Scientist: The target is an Acinetobacter protein containing a spore coat protein U domain: MKKLLLLILSLSAYSIANAGFNILNTPEVISVGRCHMGYCSWSKSISTKIISETSKNVLLEATLLGGTSEFDPEDSRGGDQDIRWDKKPHKLIINCSYTKPSVGSGSQLTILDFSSEDGMPAVYDSDISVYFKYCHSYTDNGDAPKEFGYIN

The starting design is a 63-residue minibinder: MTKKEELLKKLDEYAKRFEEKGIEENDNGFSKDDILRIKAIISIDADDEMLDNIEEYVDSKAG

Folding the sequences together gives this model.
Amino acid sequence: MKKLLLLILSLSAYSIANAGFNILNTPEVISVGRCHMGYCSWSKSISTKIISETSKNVLLEATLLGGTSEFDPEDSRGGDQDIRWDKKPHKLIINCSYTKPSVGSGSQLTILDFSSEDGMPAVYDSDISVYFKYCHSYTDNGDAPKEFGYIN
Amino acid sequence: MTKKEELLKKLDEYAKRFEEKGIEENDNGFSKDDILRIKAIISIDADDEMLDNIEEYVDSKAG
């Protein structure tokens, strides 16, 4: 009877963890954003604050450091790049949501439309990268919208 | 007024305080840009629980 009860509790916990986001709360996580015109943009995590967490979405404030490197066609995703980090961090507001995924910077809010016919324009690569880094702890070079179920 | 409309009005009142004081950011590191970002998020689809959480947050930062 005890073993069966423990098994049921374990299954319930796993069910919740698999249904949601995986919010990044680790500092010093480096990811590449957009590479364009001979340069790549980068971000390094500093801190994450959850403003609101509901069954529907997670609204968070990300504090991060931006950076720039020269374009390396052999390694555009990270690693031992010569990244020139900005001197001051900045804040983003990120809405982790399967219905209205979005990233807010300054006075702008970008809604990430992953299902657009031609895919998202490359100008959004940094926003997409930051969204999946913070909402899913994802920094790999895959098709993240497909991998996490935003599109087929 | 709905809860969303009440919170948006409160955010406008906070933004007015920044303008009256001539500041962009308060001692808590909360800014007019933070208000604009939060208003935009509220507008896309915040439920009552999310609105309550946001209100608590902005009151702690700007109240």

How does it sit?

Colleague: Its second and third helices lie across the target's strands. Helix 2 covers target I93, L109 and the stretch from G104 to S107, while helix 3 runs over target I51, S52, T54 and L59. All structures and outcomes here come from computation, not from experiment.

Scientist: Take R37F/I41L, in helix 2. Binder R37 lies along target I93 and G104 to G106, near the like charge of K91. Binder I41 touches target L59 and L109.

Colleague: That mutant ranks far worse than the start. F37 meets target I93, G104 and L109, and L41 trades L109 for N95. Both new residues are hydrophobic, so shape may be the trouble, though either could be responsible.

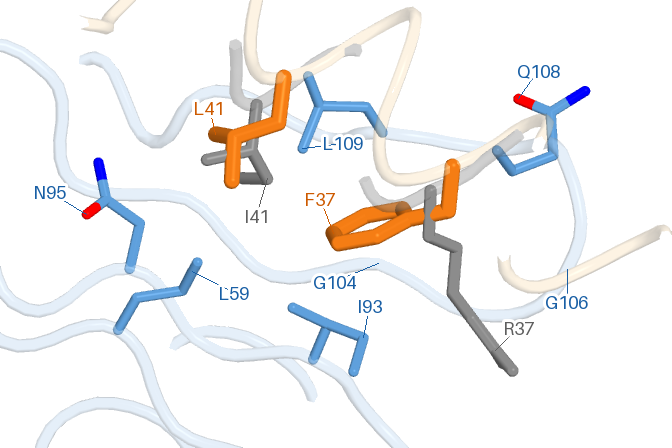
R37F/I41L near target L59, I93, G104 and L109, with old side chains gray, new ones orange and target residues blue. These views use one predicted model apiece and draw its polar contacts as dashes; some don't hold up in repeat predictions, and the text doesn't count them.

Scientist: What about D45E? Binder D45, in the loop after helix 2, has no stable contact with the target.

Colleague: It is predicted to be helpful and becomes the running best. E45 hydrogen-bonds to target N95, S97 and T99 and rests against K100. The extra methylene probably brings the carboxylate within reach of this polar patch.

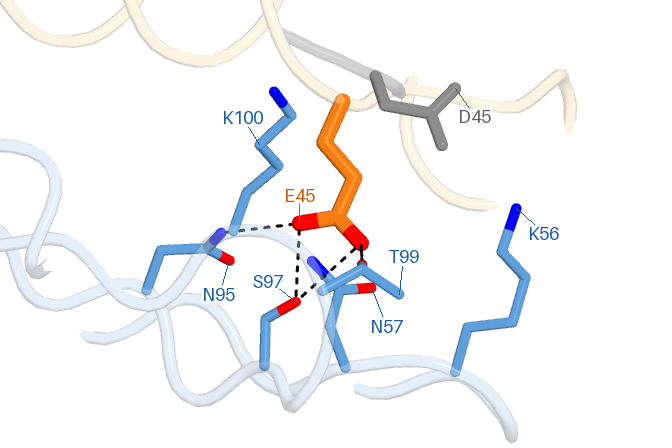
D45E with target N95, S97, T99 and K100.

Scientist: And R37G/A40N? Binder R37 spans target I93 and G104 to G106, bonding to the G106 backbone, while binder A40 touches target L109.

Colleague: Predicted binding is improved, so both edits carry forward. G37 makes a backbone-to-backbone hydrogen bond with target G106. N40 keeps L109 and bonds to the target's S107 backbone. Removing the long arginine may let the helix settle closer, but the two contributions can't be separated.

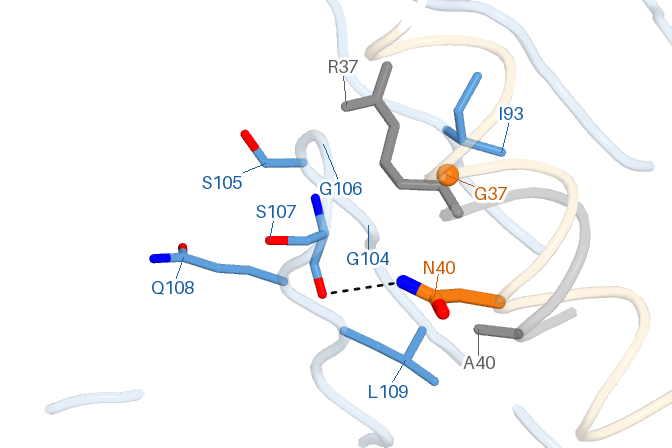
R37G/A40N with target I93, G106, S107 and L109.

Scientist: In helix 3, binder I54 sits against target I51 and L59. What does I54K do?

Colleague: It is computed to be strongly unfavorable. The mutant has no reliable placement on the target, so its contacts are uncertain. Burying a charge against two hydrocarbon side chains is a likely cost.

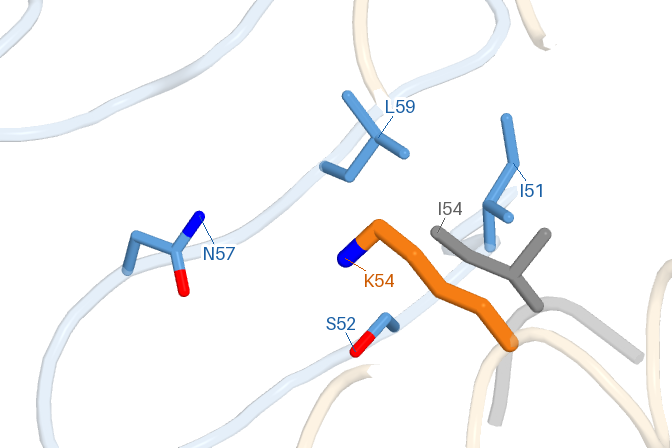
I54K laid onto the earlier design's pose, beside target I51 and L59.

Scientist: How does E45H fare? In the running best, binder E45 bonds to target N95 and S97 and leans on K100.

Colleague: It ranks far worse. H45 only grazes target N57 and N95, and those hydrogen bonds disappear. Histidine is polar, but it apparently can't replace a flexible, negatively charged side chain beside a lysine.

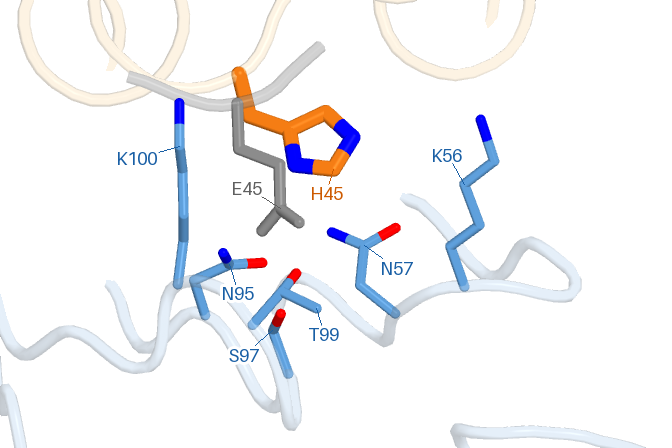
E45H with target N57, N95, S97 and K100.

Scientist: Consider N40S/E49D. Binder N40 has its bond to the target's S107 backbone and its L109 contact. Binder E49, in helix 3, touches target T54.

Colleague: Predicted binding is essentially unchanged, and the running best stays. S40 keeps L109 without the hydrogen bond, and D49 hardly reaches T54. Unless the edits offset each other, neither weakened interaction seems essential.

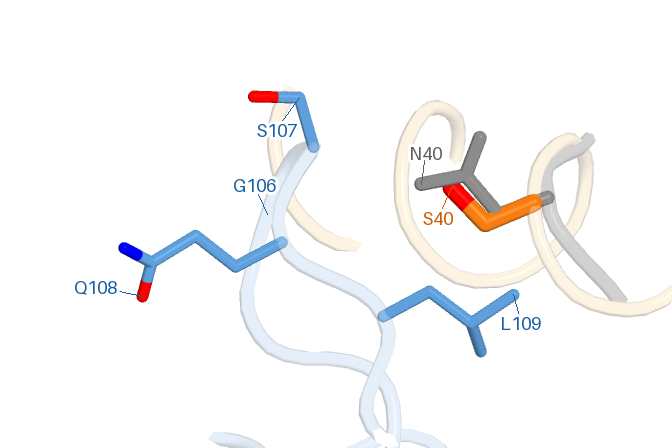
N40S with target S107 and L109.

Scientist: What of E45T/N53Y? Binder E45 holds target N95, S97 and K100, and binder N53, in helix 3, hydrogen-bonds to target S52.

Colleague: The pair is predicted to be harmful. T45 merely brushes target N57. Y53 lies against target S52 and T54 but loses the hydrogen bond. Binder D47 gains contacts with target T54 and K56, evidently not enough. Threonine seems too short for the polar patch, as aspartate is, though the tyrosine may contribute.

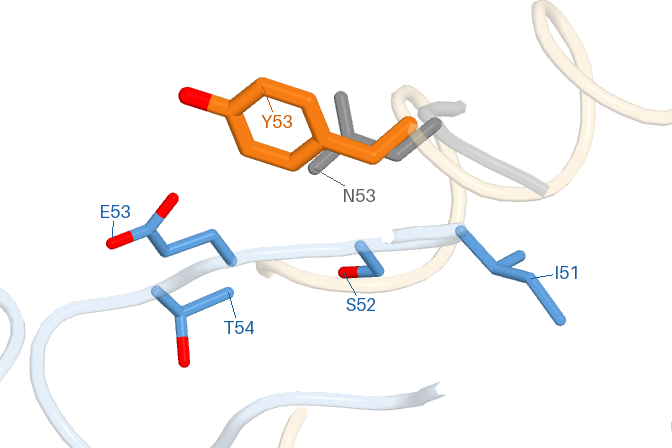
N53Y with target S52 and T54.

Scientist: Then N40A/M50E. Binder N40 meets target S107 and L109, and binder M50, in helix 3, lies over target N57 and L59.

Colleague: Predicted binding is sharply reduced. A40 retains only L109. E50 hydrogen-bonds to target N57 but gives up L59, and binder Y57 loses its bond to target E61. Since the mutant with serine at 40 tolerates losing the S107 bond, I suspect the charge beside L59, although it isn't isolated.

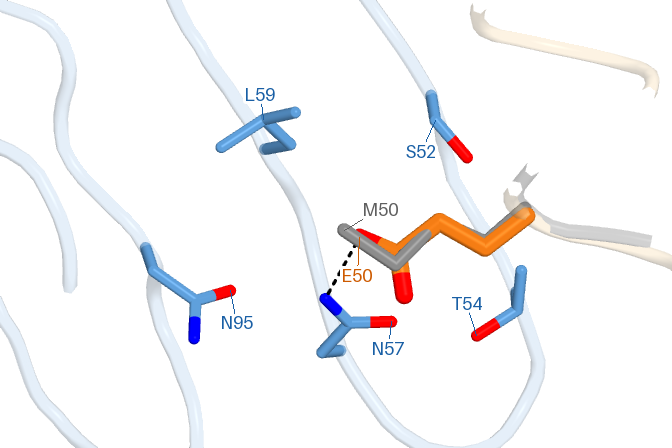
M50E with target N57 and L59.

Scientist: How about D34S/G37A, in helix 2? Binder D34 forms a salt bridge with target K91 but sits near the like-charged E61. Binder G37 has its backbone bond to target G106.

Colleague: This ranks better and becomes the running best. S34 hydrogen-bonds to target E61 and touches I93. A37 keeps the backbone bond and adds target I93 and G104, while binder F30 now meets E61. Relieving repulsion may outweigh the lost salt bridge, and alanine plausibly fills a small gap while supporting the helix better than glycine. Neither edit can take sole credit.

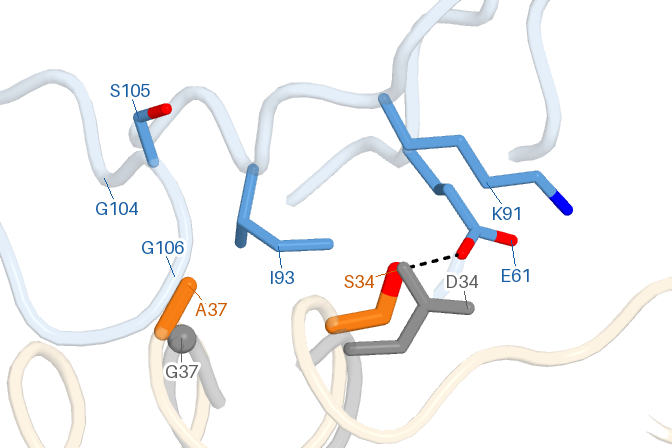
D34S/G37A with target E61, K91, I93, G104 and G106.

Scientist: What happens with E25Y/Y57Q? Binder E25, in a loop, scarcely reaches target K91. Binder Y57, in helix 3, lies against target K49 and I51 and bonds to E61.

Colleague: It is computed to be unfavorable. Y25 gains contact with K91, but Q57 keeps only I51. Tyrosine at 57 offers both a broad ring and a hydroxyl, and losing those may cost more than the loop gains.

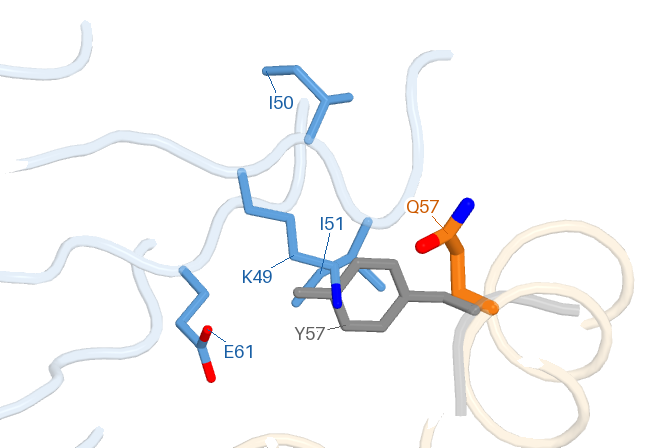
Y57Q with target K49, I51 and E61.

Scientist: And F30E/S34A? Binder F30, in the loop before helix 2, rests against target E61. Binder S34 bonds to that same glutamate and touches target I93.

Colleague: Predicted binding is reduced. E30 finds no lasting contact, A34 keeps only I93, and binder Y57 also loses its bond to target E61. The pair strips that glutamate of partners and adds another negative charge nearby, either of which could matter.

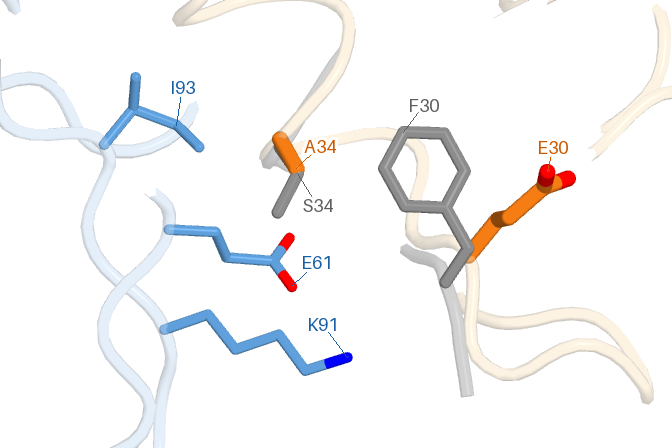
F30E/S34A with target E61, K91 and I93.

Scientist: Binder I38, in helix 2, nestles against target I51 and I93. What about I38E?

Colleague: That is predicted to be very harmful. E38 makes only glancing contact with target I51, L59 and I93, and binder F30, S34 and I54 each lose a contact too. A carboxylate is probably costly to bury among these hydrophobic residues, and seems to unsettle its neighbors.

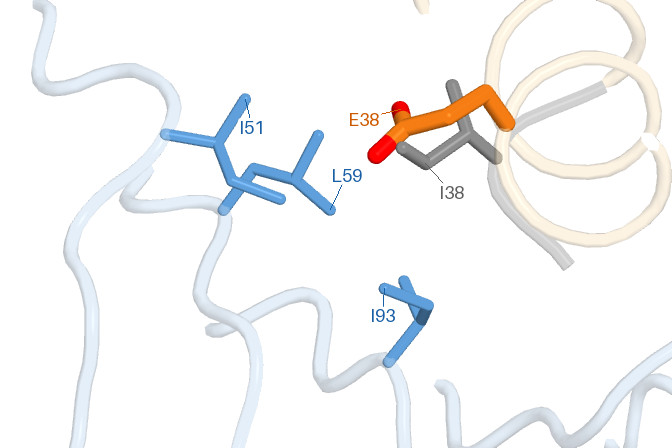
I38E with target I51, L59 and I93.

Scientist: Take E25D/I54V. Binder E25 just skims target K91, and binder I54 contacts target I51 and L59.

Colleague: The pair is predicted to be harmless, with no clear gain, so it isn't kept. D25 has no persistent contact, and V54 holds I51 but not L59. Set beside the lysine mutant, this suggests that staying hydrophobic matters more at 54 than exact size.

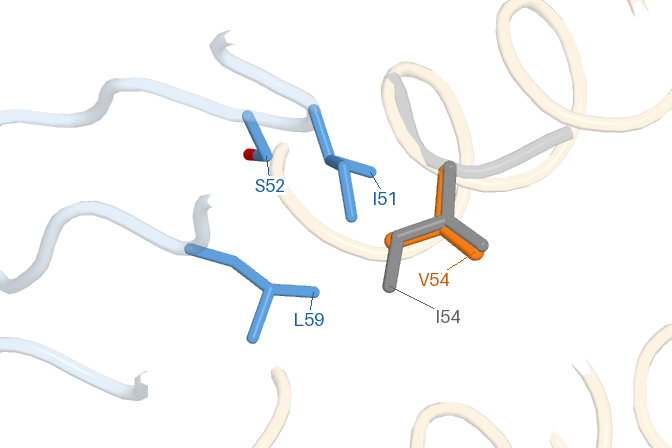
I54V with target I51 and L59.

Scientist: What does D33Q do? Binder D33, in helix 2, touches target G106.

Colleague: It ranks about the same, leaving the running best in place. Q33 also touches G106, so the contact probably doesn't depend on charge.

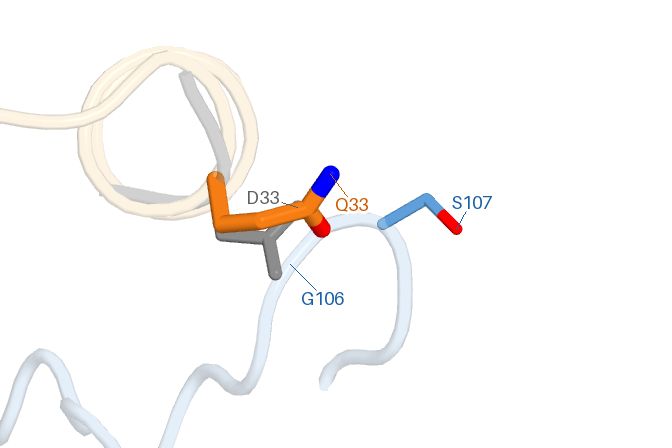
D33Q with target G106 and S107.

Scientist: And I41Y? Binder I41 now fits among target L59, I93 and N95.

Colleague: Predicted binding is greatly reduced. Y41 keeps L59 and N95 but loses I93. Binder S34 loses target I93 as well, and binder A37 shifts from target G104 to S105. The ring may be too bulky, displacing helix 2 from its close fit.

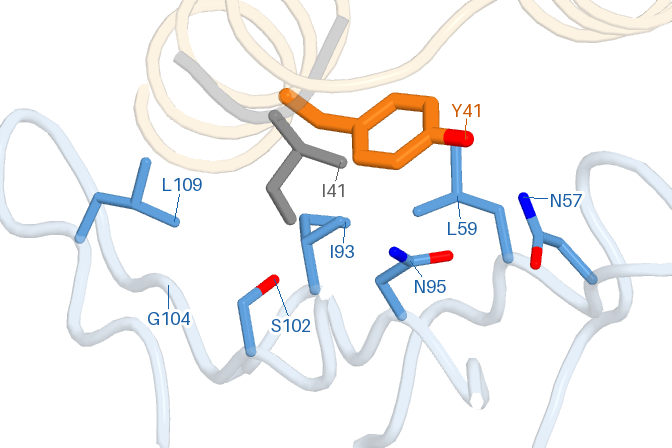
I41Y with target L59, I93, N95 and G104.

Scientist: What about A37E/Y57F? Binder A37 touches target I93 and G104 and bonds to the G106 backbone. Binder Y57 meets target K49 and I51 and bonds to E61.

Colleague: The mutant ranks far worse. E37 hydrogen-bonds to the target backbone at I93 and G106 and reaches S107, while F57 keeps only I51. The added contacts don't explain the drop. A charge in a tight space could, as could the missing hydroxyl at 57, or both.

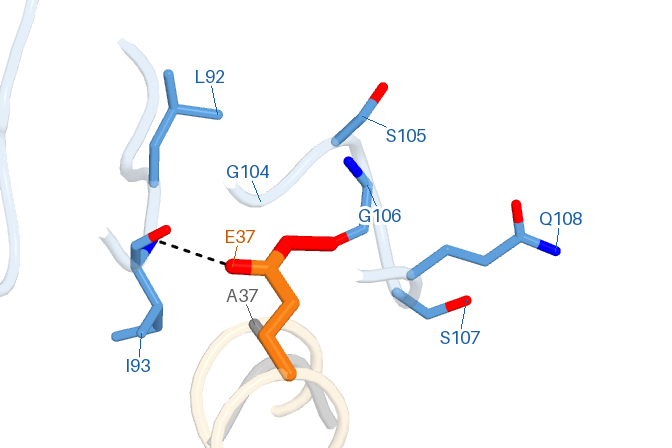
A37E with target I93, G104, G106 and S107.

Scientist: Which design comes out best overall?

Colleague: The one carrying D34S/R37A/A40N/D45E. It ranks far better than the start, and its interface is predicted with confidence: MTKKEELLKKLDEYAKRFEEKGIEENDNGFSKDSILAIKNIISIEADDEMLDNIEEYVDSKAG

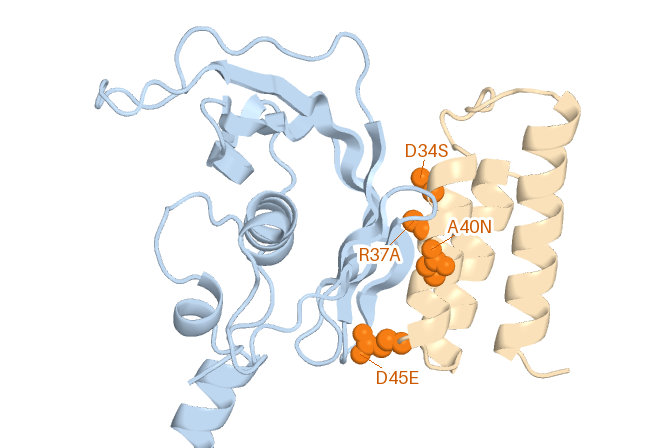
The whole final complex, with the target pale blue, the binder pale orange and side chains that differ from the start as orange spheres.

Scientist: So what does this target want from a binder?

Colleague: The predictions favor a hydrophobic center over target I51, L59 and I93, supplied by binder I38, I41, M50 and I54. Valine appears acceptable at 54, but avoid charges at 38 and 54, probably at 50 too, and a bulky tyrosine at 41. They also favor a small residue such as alanine at 37, where the helix meets the target's G106 backbone, though that evidence comes from paired edits.

Around this center, they favor polar groups with the right reach. The clearest is glutamate at binder 45, facing target N95, S97 and K100. Target E61 appears best matched by the hydroxyls of binder S34 and Y57, with F30 alongside and no acid close by. Binder positions 25, 33, 40 and 49 look more tolerant of modest changes.